# Mutating a minibinder against a DUF4267 domain-containing protein

The target was a DUF4267 domain-containing protein from Acidimicrobiales, possibly represented here by just one domain.

Target sequence: MSHSRFALWSAGVVGVTRALTGLWFAAAPRRPAETWVGRDDATTLTLVRGIGGRDLAIGAGTLTALVRGDAVWPGLAASVASDLSDAVSGVVSLSGEHRTKTLAYAGGFTAIGAGALASALADRR

Starting design: FDDLFKALEDAIDEAFDSVKKREGGDDDFYKDFAKAILEAIEDFEKFVKDNYPDDDKDDDDYKNFLKRLDDIKDKAKKAAQ

Structure prediction before any mutation:
């Protein structure tokens, strides 16, 4: 598979997954809030919805670039930055199992996204 | 939120159409692309259900999300065929 086809593949997968995660967090934040932070008070739910909005924007933007035939690497880079930001925030602010769960999610998505971003950047020359 | 779910369904369909149009002579690539998207949706659904297995009677938003996720999966299956 060529690098440009792998970038399309990756943009589709990342775009859909980010958009689904974003819709989940935005529409139904209680379960993520309990798992991620260990709280479900109104302030926490509001912030989890905001994270959902961020992920939805990244996913929708990546899918839009894919649909239009535009460069997909900006959406992939935003996805990696978002996951890295989540990992750093978890390390700095969380402890115990919530820190561990946040690092597992963010670490996993960061690794996948970095591979996709590297492929997309290789196609740029 | 229902409008955003529908928009995502439509975006997935448009992505399939766009890739098919641009790679139309390579049926193997389109099938691989469509399979990857469908598997990503199914893996996401499995992850969510496995890690949050019981519906909370007081969390109707989660129940609605799961229903709409299933709708997105079914439409993606049809689009991938």
């Amino acid at each position: 598979m060529s690098h440009s086809r792998f970038a399309l593949w990756s943009a589709g997968v990342v775009g859909v997954t980010r958009a689904l995660t974003g819709l989940w967090f935005a529409a139904a934040p209680r379960r993520p809030a309990e798992t991620w932070v260990g709280r479900d008070d109104a302030t926490t739910l509001t912030l989890v919805r905001g994270i959902g909005g961020r992920d939805l924007a990244i996913g929708a933007g990546t899918l839009t670039a894919l649909v239009r035939g535009d460069a997909v690497w900006p959406g992939l880079a935003a996805s990696v930055a978002s996951d890295l930001s989540d990992a750093v925030s978890g390390v700095v602010s969380l402890s115990g199992e919530h820190r561990t769960k946040t690092l597992a999610y963010a670490g996993g998505f960061t690794a996948i996204g970095a591979g996709a971003l590297a492929s997309a950047l290789a196609d740029r020359r | 939120f229902d409008d955003l779910f529908k928009a995502l369904e439509d975006a997935i369909d448009e992505a399939f159409d766009s890739v098919k149009k641009r790679e139309g002579g390579d049926d193997d690539f389109y099938k691989d692309f469509a399979k990857a998207i469908l598997e990503a949706i199914e893996d996401f659904e499995k992850f969510v259900k496995d890690n949050y297995p019981d519906d909370d009677k007081d969390d109707d938003d989660y129940k609605n999300f799961l229903k709409r996720l299933d709708d997105i999966k079914d439409k993606a299956k049809k689009a991938a065929q």

All structures and changes in binding described here were computed, and none was measured.

The starting design, an 81-residue minibinder with three helices, lay across a largely hydrophobic, helical face of the target. Its Leu4, Phe5, Leu8 and Ile12, on helix 1, covered a strip around target Val16, Leu20 and Leu23. On helix 2, binder Phe29 and Phe33 met target Leu8 and Trp9, while binder Phe44, Val48 and the following loop's Tyr52 gathered around target Trp24. Helix 3 added Phe65 and Leu69. At the rim, binder Glu23 and Asp26 formed salt bridges with target Arg5. Every mutation below was in the binder, and each mutant was built from and compared with the best design so far.

1. The mutant with Glu14Gln, Ala36Leu, Phe44Met and Tyr52Arg ranked worse than the starting design. Binder Tyr52 had rested against target Trp24, Arg31 and Thr35 and hydrogen-bonded to Thr35, whereas the new arginine only grazed the like-charged Arg31. Binder Gln14 and Met44 kept their predecessors' partners, and Leu36 additionally reached target Val13. Losing aromatic packing near target Trp24 was a plausible cause, although no mutation was tested alone. The starting design was kept.

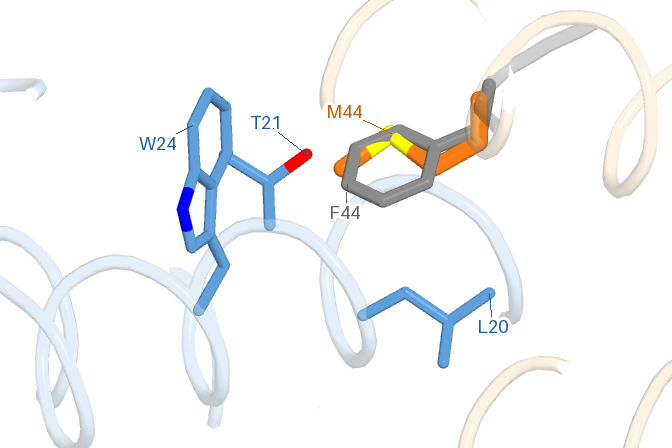
Phe44Met is shown beside target Leu20, Thr21 and Trp24, with the old side chain gray, the new one orange and the target's residues blue. Here and below, any dashes link polar atoms that lie close in one sampled model; some don't hold up in repeat predictions, and the text doesn't count them.

2. Asp58Glu left predicted affinity about the same. This loop aspartate had only brushed target Arg30, and the longer glutamate, with the same charge, found no consistent partner. The position appeared to contribute little, and the mutation was not retained.

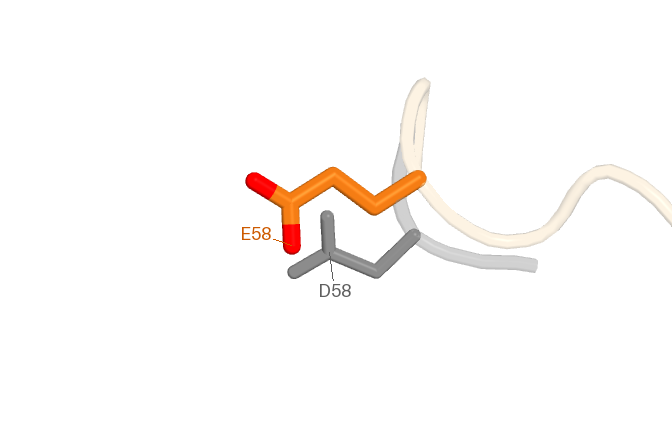
Asp58Glu is shown with no target residue close enough to draw.

3. Phe1Ser, Val19Asn, Phe29Leu and Phe47Tyr together gave a large predicted loss. The mutant could not be placed reliably, so only the old contacts offered clues. Binder Phe1 had lain against target Ala26 and Ala27, Phe29 against target Arg5, Leu8 and Trp9, and Phe47 against target Tyr105, while Val19 had skimmed target Leu66. Smaller or more polar replacements probably covered these mostly nonpolar patches less well.

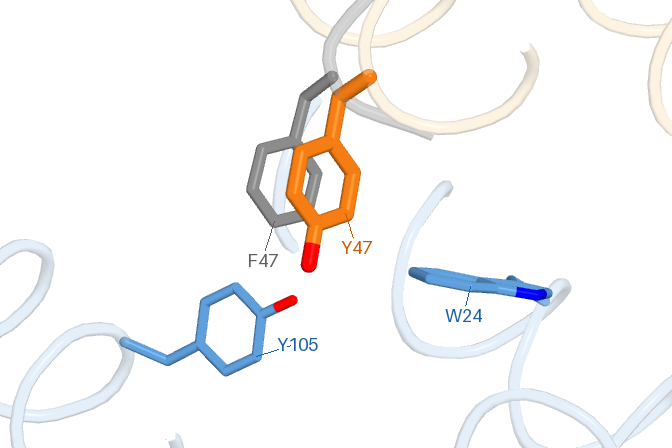
Phe47Tyr is shown near target Trp24 and Tyr105, with the mutant laid onto the earlier design's pose.

4. Leu8Met, Phe29Glu, Ala40Leu and Val48Trp were, as a set, strongly disfavored by the calculation, and no trustworthy bound arrangement emerged. Binder Leu8 had nestled among target Ala19, Leu20 and Leu23, where methionine would be more flexible. Phe29Glu put a charge where a ring had covered target Leu8 and Trp9. Enlarging binder Ala40, near target Val13 and Thr17, and binder Val48, against target Trp24, may also have crowded helix 2.

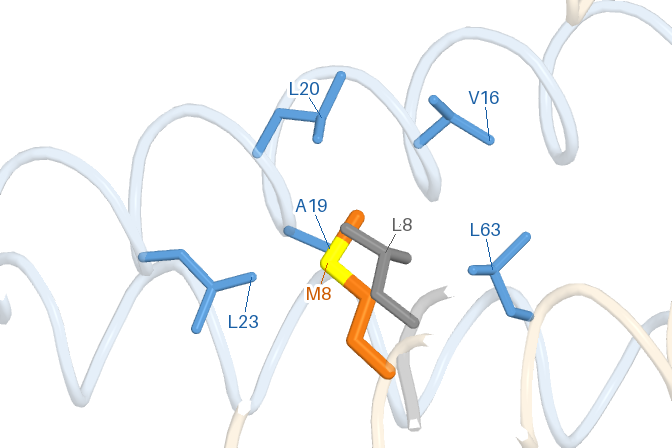
Leu8Met is shown with target Val16, Ala19, Leu20, Leu23 and Leu63.

5. With Leu4Tyr, Glu14Lys, Arg22Leu and Asp59Arg, predicted affinity fell sharply, and the binder's placement became uncertain. Binder Arg22 had hydrogen-bonded to the backbone of target Leu66, which a leucine side chain cannot do. Asp59Arg put a positive charge near target Arg30, and Leu4Tyr added bulk at target Leu23 and Leu56. Any of these could have contributed, as could the charge reversal at binder position 14, beside target Val67.

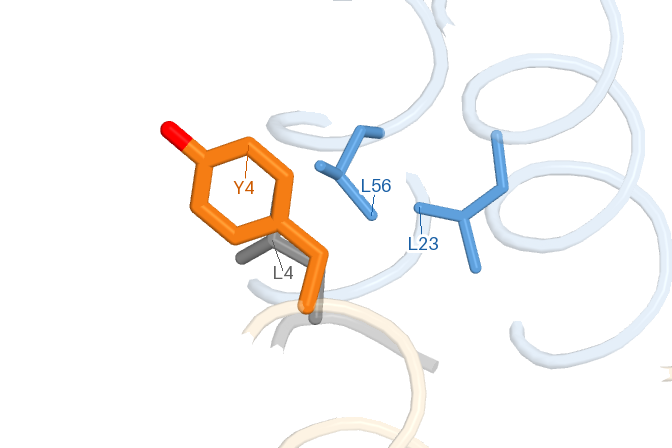
Leu4Tyr is shown with target Leu23 and Leu56.

6. Combining Leu8Tyr, Ile12Phe, Phe29Tyr and Asp61Ala produced a mutant that ranked far worse and lacked a dependable pose. Binder Leu8 and Ile12 had fitted against target Val16, Ala19, Leu20 and Leu23, and rigid rings may have been too large for that close packing. The other mutations added a hydroxyl near target Leu8 and Trp9 and shortened a side chain that had touched target Ala28.

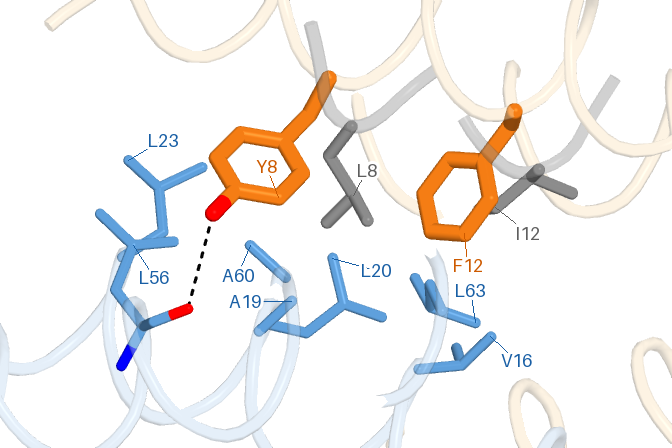
Leu8Tyr and Ile12Phe are shown among target residues including Val16, Ala19, Leu20 and Leu23.

7. Arg22Lys, Ala36Gln, Asp59Glu and Phe65Tyr brought a steep predicted loss, with no convincing model of the complex. Binder Ala36 had sat against target Trp9, and binder Phe65 against target Leu23 and Trp24, so both replacements introduced polar groups at hydrophobic contacts. Burying such groups without partners is costly and was one possible explanation. The other mutations preserved charge but changed reach toward target Leu66 and Arg30.

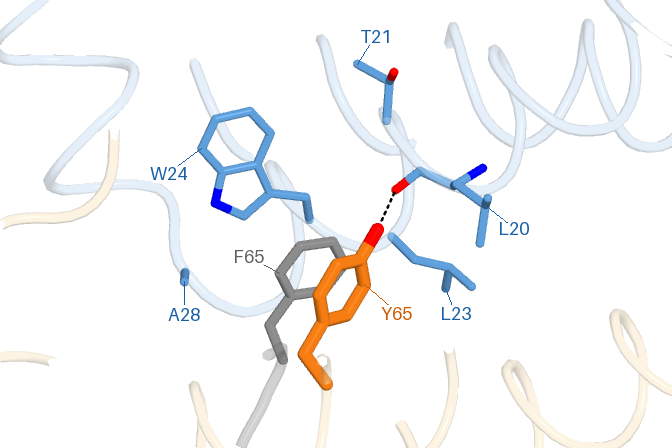
Phe65Tyr is shown with target Leu20, Thr21, Leu23, Trp24 and Ala28.

8. The mutant carrying Ala15Gly, Asp26Thr, Phe29Ile and Asp54Glu was heavily disfavored, and its position on the target was unresolved. Asp26Thr removed a charge that had paired with target Arg5, and Phe29Ile removed the ring from the same patch. Binder Ala15 and Asp54 had made only marginal contact, though glycine could have destabilized helix 1. Weakening the patch around target Arg5 and Trp9 was a reasonable but unproven explanation.

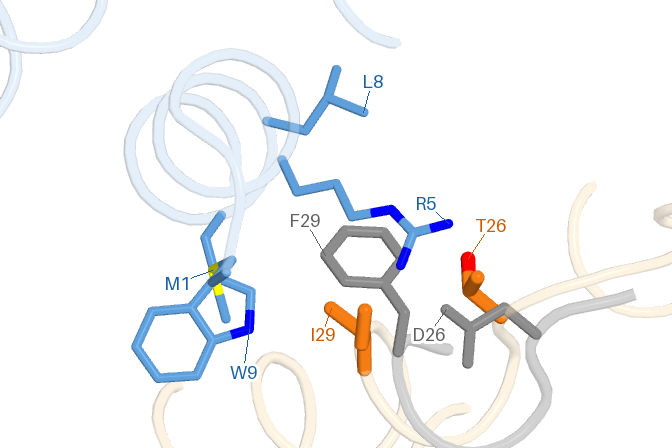
Phe29Ile and Asp26Thr are shown with target Met1, Arg5, Leu8 and Trp9, with the mutant laid onto the earlier design's pose.

9. Ile12Phe alone ranked far worse. The phenylalanine still touched target Val16, as isoleucine had, but binder Phe33 lost its contact with target Leu8. The larger ring may have disturbed packing beyond its own site. This mutation could therefore have accounted for much of the loss in mutant 6.

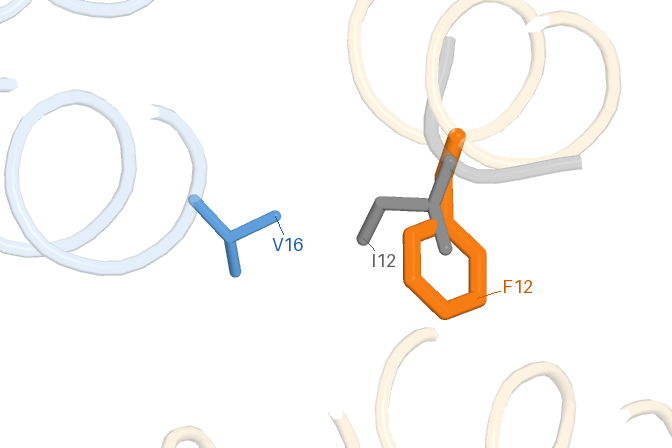
Ile12Phe is shown against target Val16.

10. Phe33Tyr lowered predicted affinity. The ring on helix 2 stayed against target Leu8 and Trp9 but no longer met target Leu66. Since the only addition was a hydroxyl, the site appeared to prefer a fully nonpolar ring. The starting design remained the best design so far.

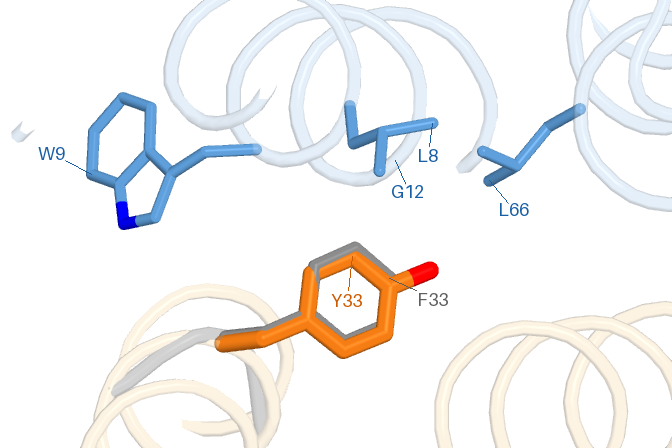
Phe33Tyr is shown with target Leu8, Trp9, Gly12 and Leu66.

11. Leu66Ile, in the binder's helix 3, ranked better. Neither side chain made steady contact with the target, but other contacts shifted. Binder Phe47 reached target Trp36, and binder Asn51 gained packing against target Trp24 and a backbone hydrogen bond with target Arg31, while binder Tyr52 let go of target Thr35. Altered packing inside the binder may have repositioned the end of helix 2. This mutant became the best design so far.

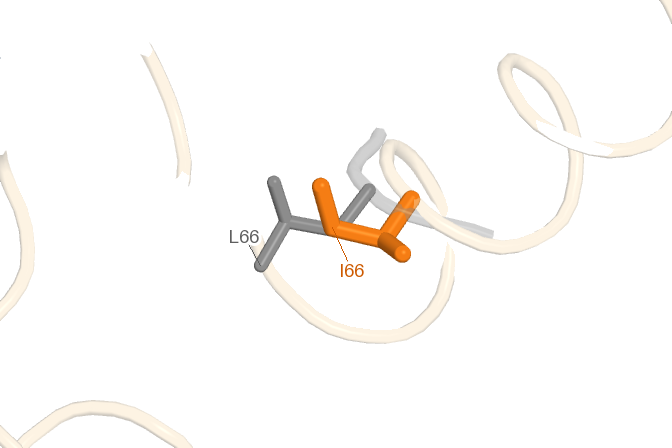
Leu66Ile is shown with no target residue close enough to draw.

12. Adding Phe1Leu, Leu4Ala, Phe5Met and Ala36Leu caused a large predicted loss. Binder position 1 lost target Ala26, position 4 lost target Leu56, and the unchanged binder Leu8 lost target Leu23, which Met5 still touched. Binder Leu36 again reached target Val13 as well as Trp9. Thinner packing at the start of helix 1, extra bulk at position 36, or both may have been responsible. The mutant was set aside.

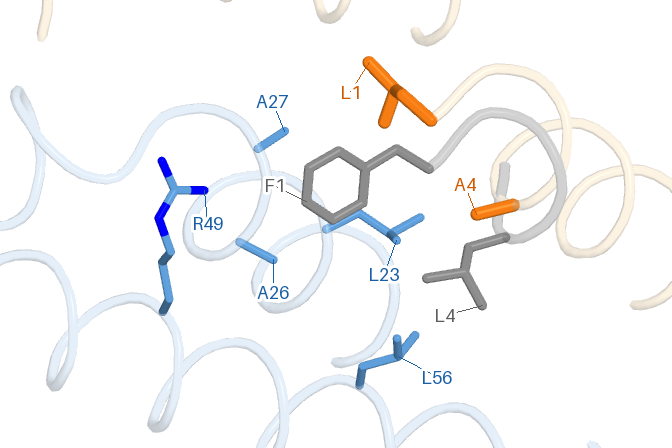
Phe1Leu and Leu4Ala are shown with target Leu23, Ala26, Ala27, Arg49 and Leu56.

13. Glu39Gln ranked about level with the best design so far. Neither residue at this helix 2 position engaged the target consistently, so the charge seemed dispensable. Binder Phe29 lost contact with target Met1 at no evident cost. The mutation was not carried forward.

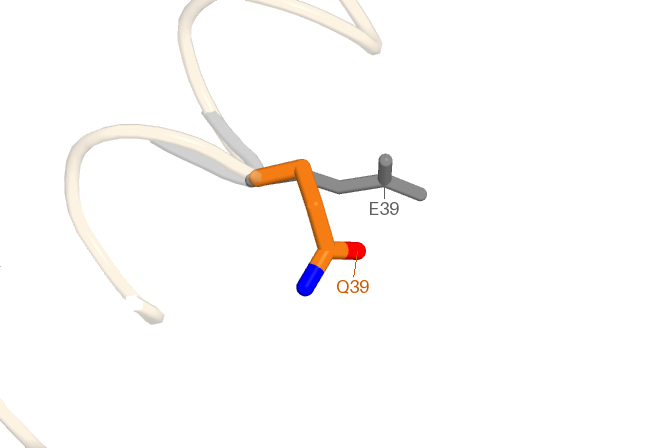
Glu39Gln is shown with no target residue close enough to draw.

14. With Phe1Leu, Ala11Leu, Glu14Lys and Asp56Glu, predicted affinity rose. Binder Ala11 had scarcely reached the target, whereas leucine settled against target Ala60 and Leu63. Binder Lys14 kept the contact with target Val67, Glu56 kept the salt bridge with target Arg31, and Leu1 held target Ala27 but lost Ala26. The new hydrophobic packing from helix 1 was an attractive explanation, though its share could not be separated from the others. All four mutations were carried forward.

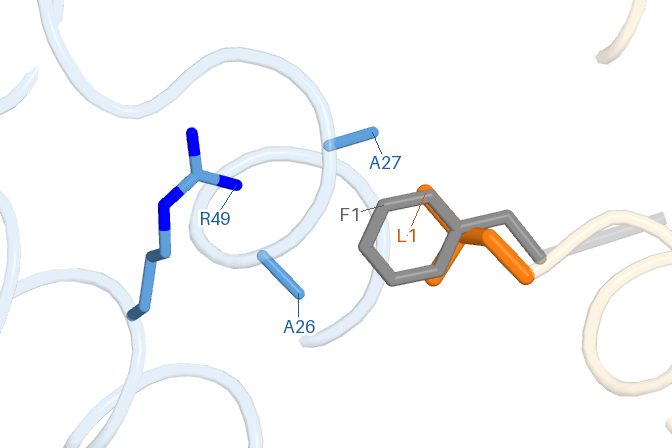
Phe1Leu is shown with target Ala26, Ala27 and Arg49.

15. Leu4Ala alone was neither favored nor disfavored by the calculation. Binder Leu4 had leaned on target Leu56, which alanine hardly reached, while binder Leu11 picked up target Thr64. This tolerance shifted suspicion in mutant 12 toward Phe5Met and Ala36Leu, although Leu11, absent then, might have compensated here. Leu4 was kept.

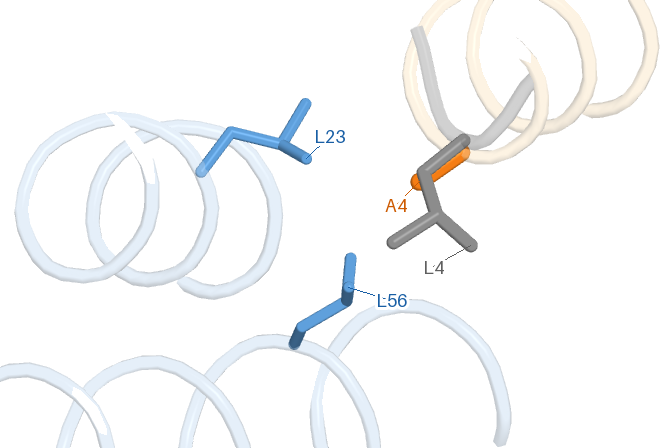
Leu4Ala is shown with target Leu23 and Leu56.

16. Glu23Arg, Phe29Tyr, Asn51Gln and Glu56Asp together ranked worse. Reversing the charge at binder position 23 removed its salt bridge with target Arg5, and binder Tyr29 touched that arginine but no longer target Leu8 or Trp9. Binder Gln51 traded a hydrogen bond with target Thr35 for a backbone one with target Arg31, and Asp56 preserved its salt bridge. The losses around target Arg5 and Trp9 offered the likeliest explanation, and the mutant was dropped.

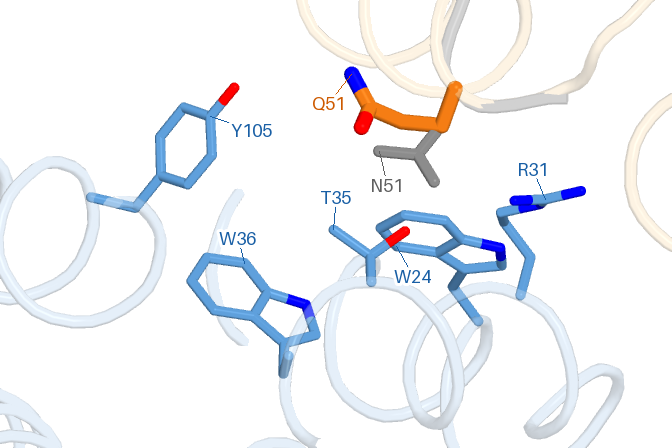
Asn51Gln is shown with target Trp24, Arg31, Thr35, Trp36 and Tyr105.

The best design overall was mutant 14, carrying Phe1Leu, Ala11Leu, Glu14Lys, Asp56Glu and Leu66Ile. It ranked far better than the starting design, and its interface was modelled with confidence.

Final design: LDDLFKALEDLIDKAFDSVKKREGGDDDFYKDFAKAILEAIEDFEKFVKDNYPDDEKDDDDYKNFIKRLDDIKDKAKKAAQ

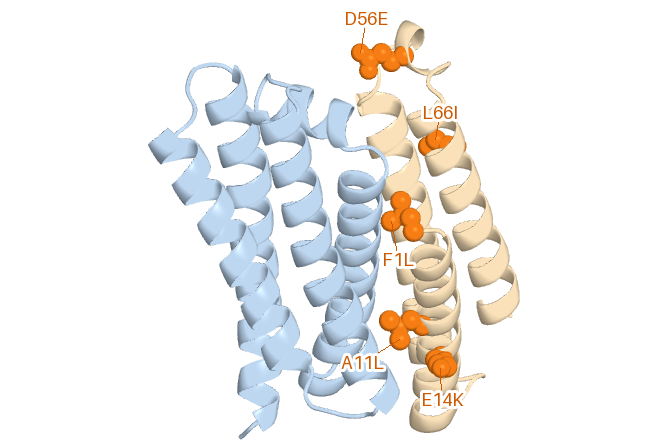
The whole final complex is shown with the target pale blue, the binder pale orange and the side chains that differ from the start as orange spheres.

Against this target, the predictions favored a closely fitted hydrophobic face. Aliphatic binder residues at positions 8, 12, 37 and 41 covered the region around target Val16 and Leu20, and leucine at 11, part of a favored combination, extended coverage to target Ala60 and Leu63. Phenylalanines at binder positions 29 and 33 and a small alanine at 36 met target Trp9, while aromatic residues at 44, 47, 52 and 65 surrounded target Trp24. At the rim, acidic binder residues at 23, 27, 56 and 59 paired with target Arg5, Arg31 and Arg30, and binder Ser18, Arg22 and Asn51 supplied hydrogen bonds. Away from the interface, isoleucine was preferred to leucine at binder position 66.

The clearest things to avoid, by these predictions, were phenylalanine at binder position 12 and tyrosine at 33, each disfavored on its own. Every mutant that replaced binder Phe29, enlarged Ala36 or removed an acid facing target Arg5 also ranked worse, though those changes were only tested alongside others.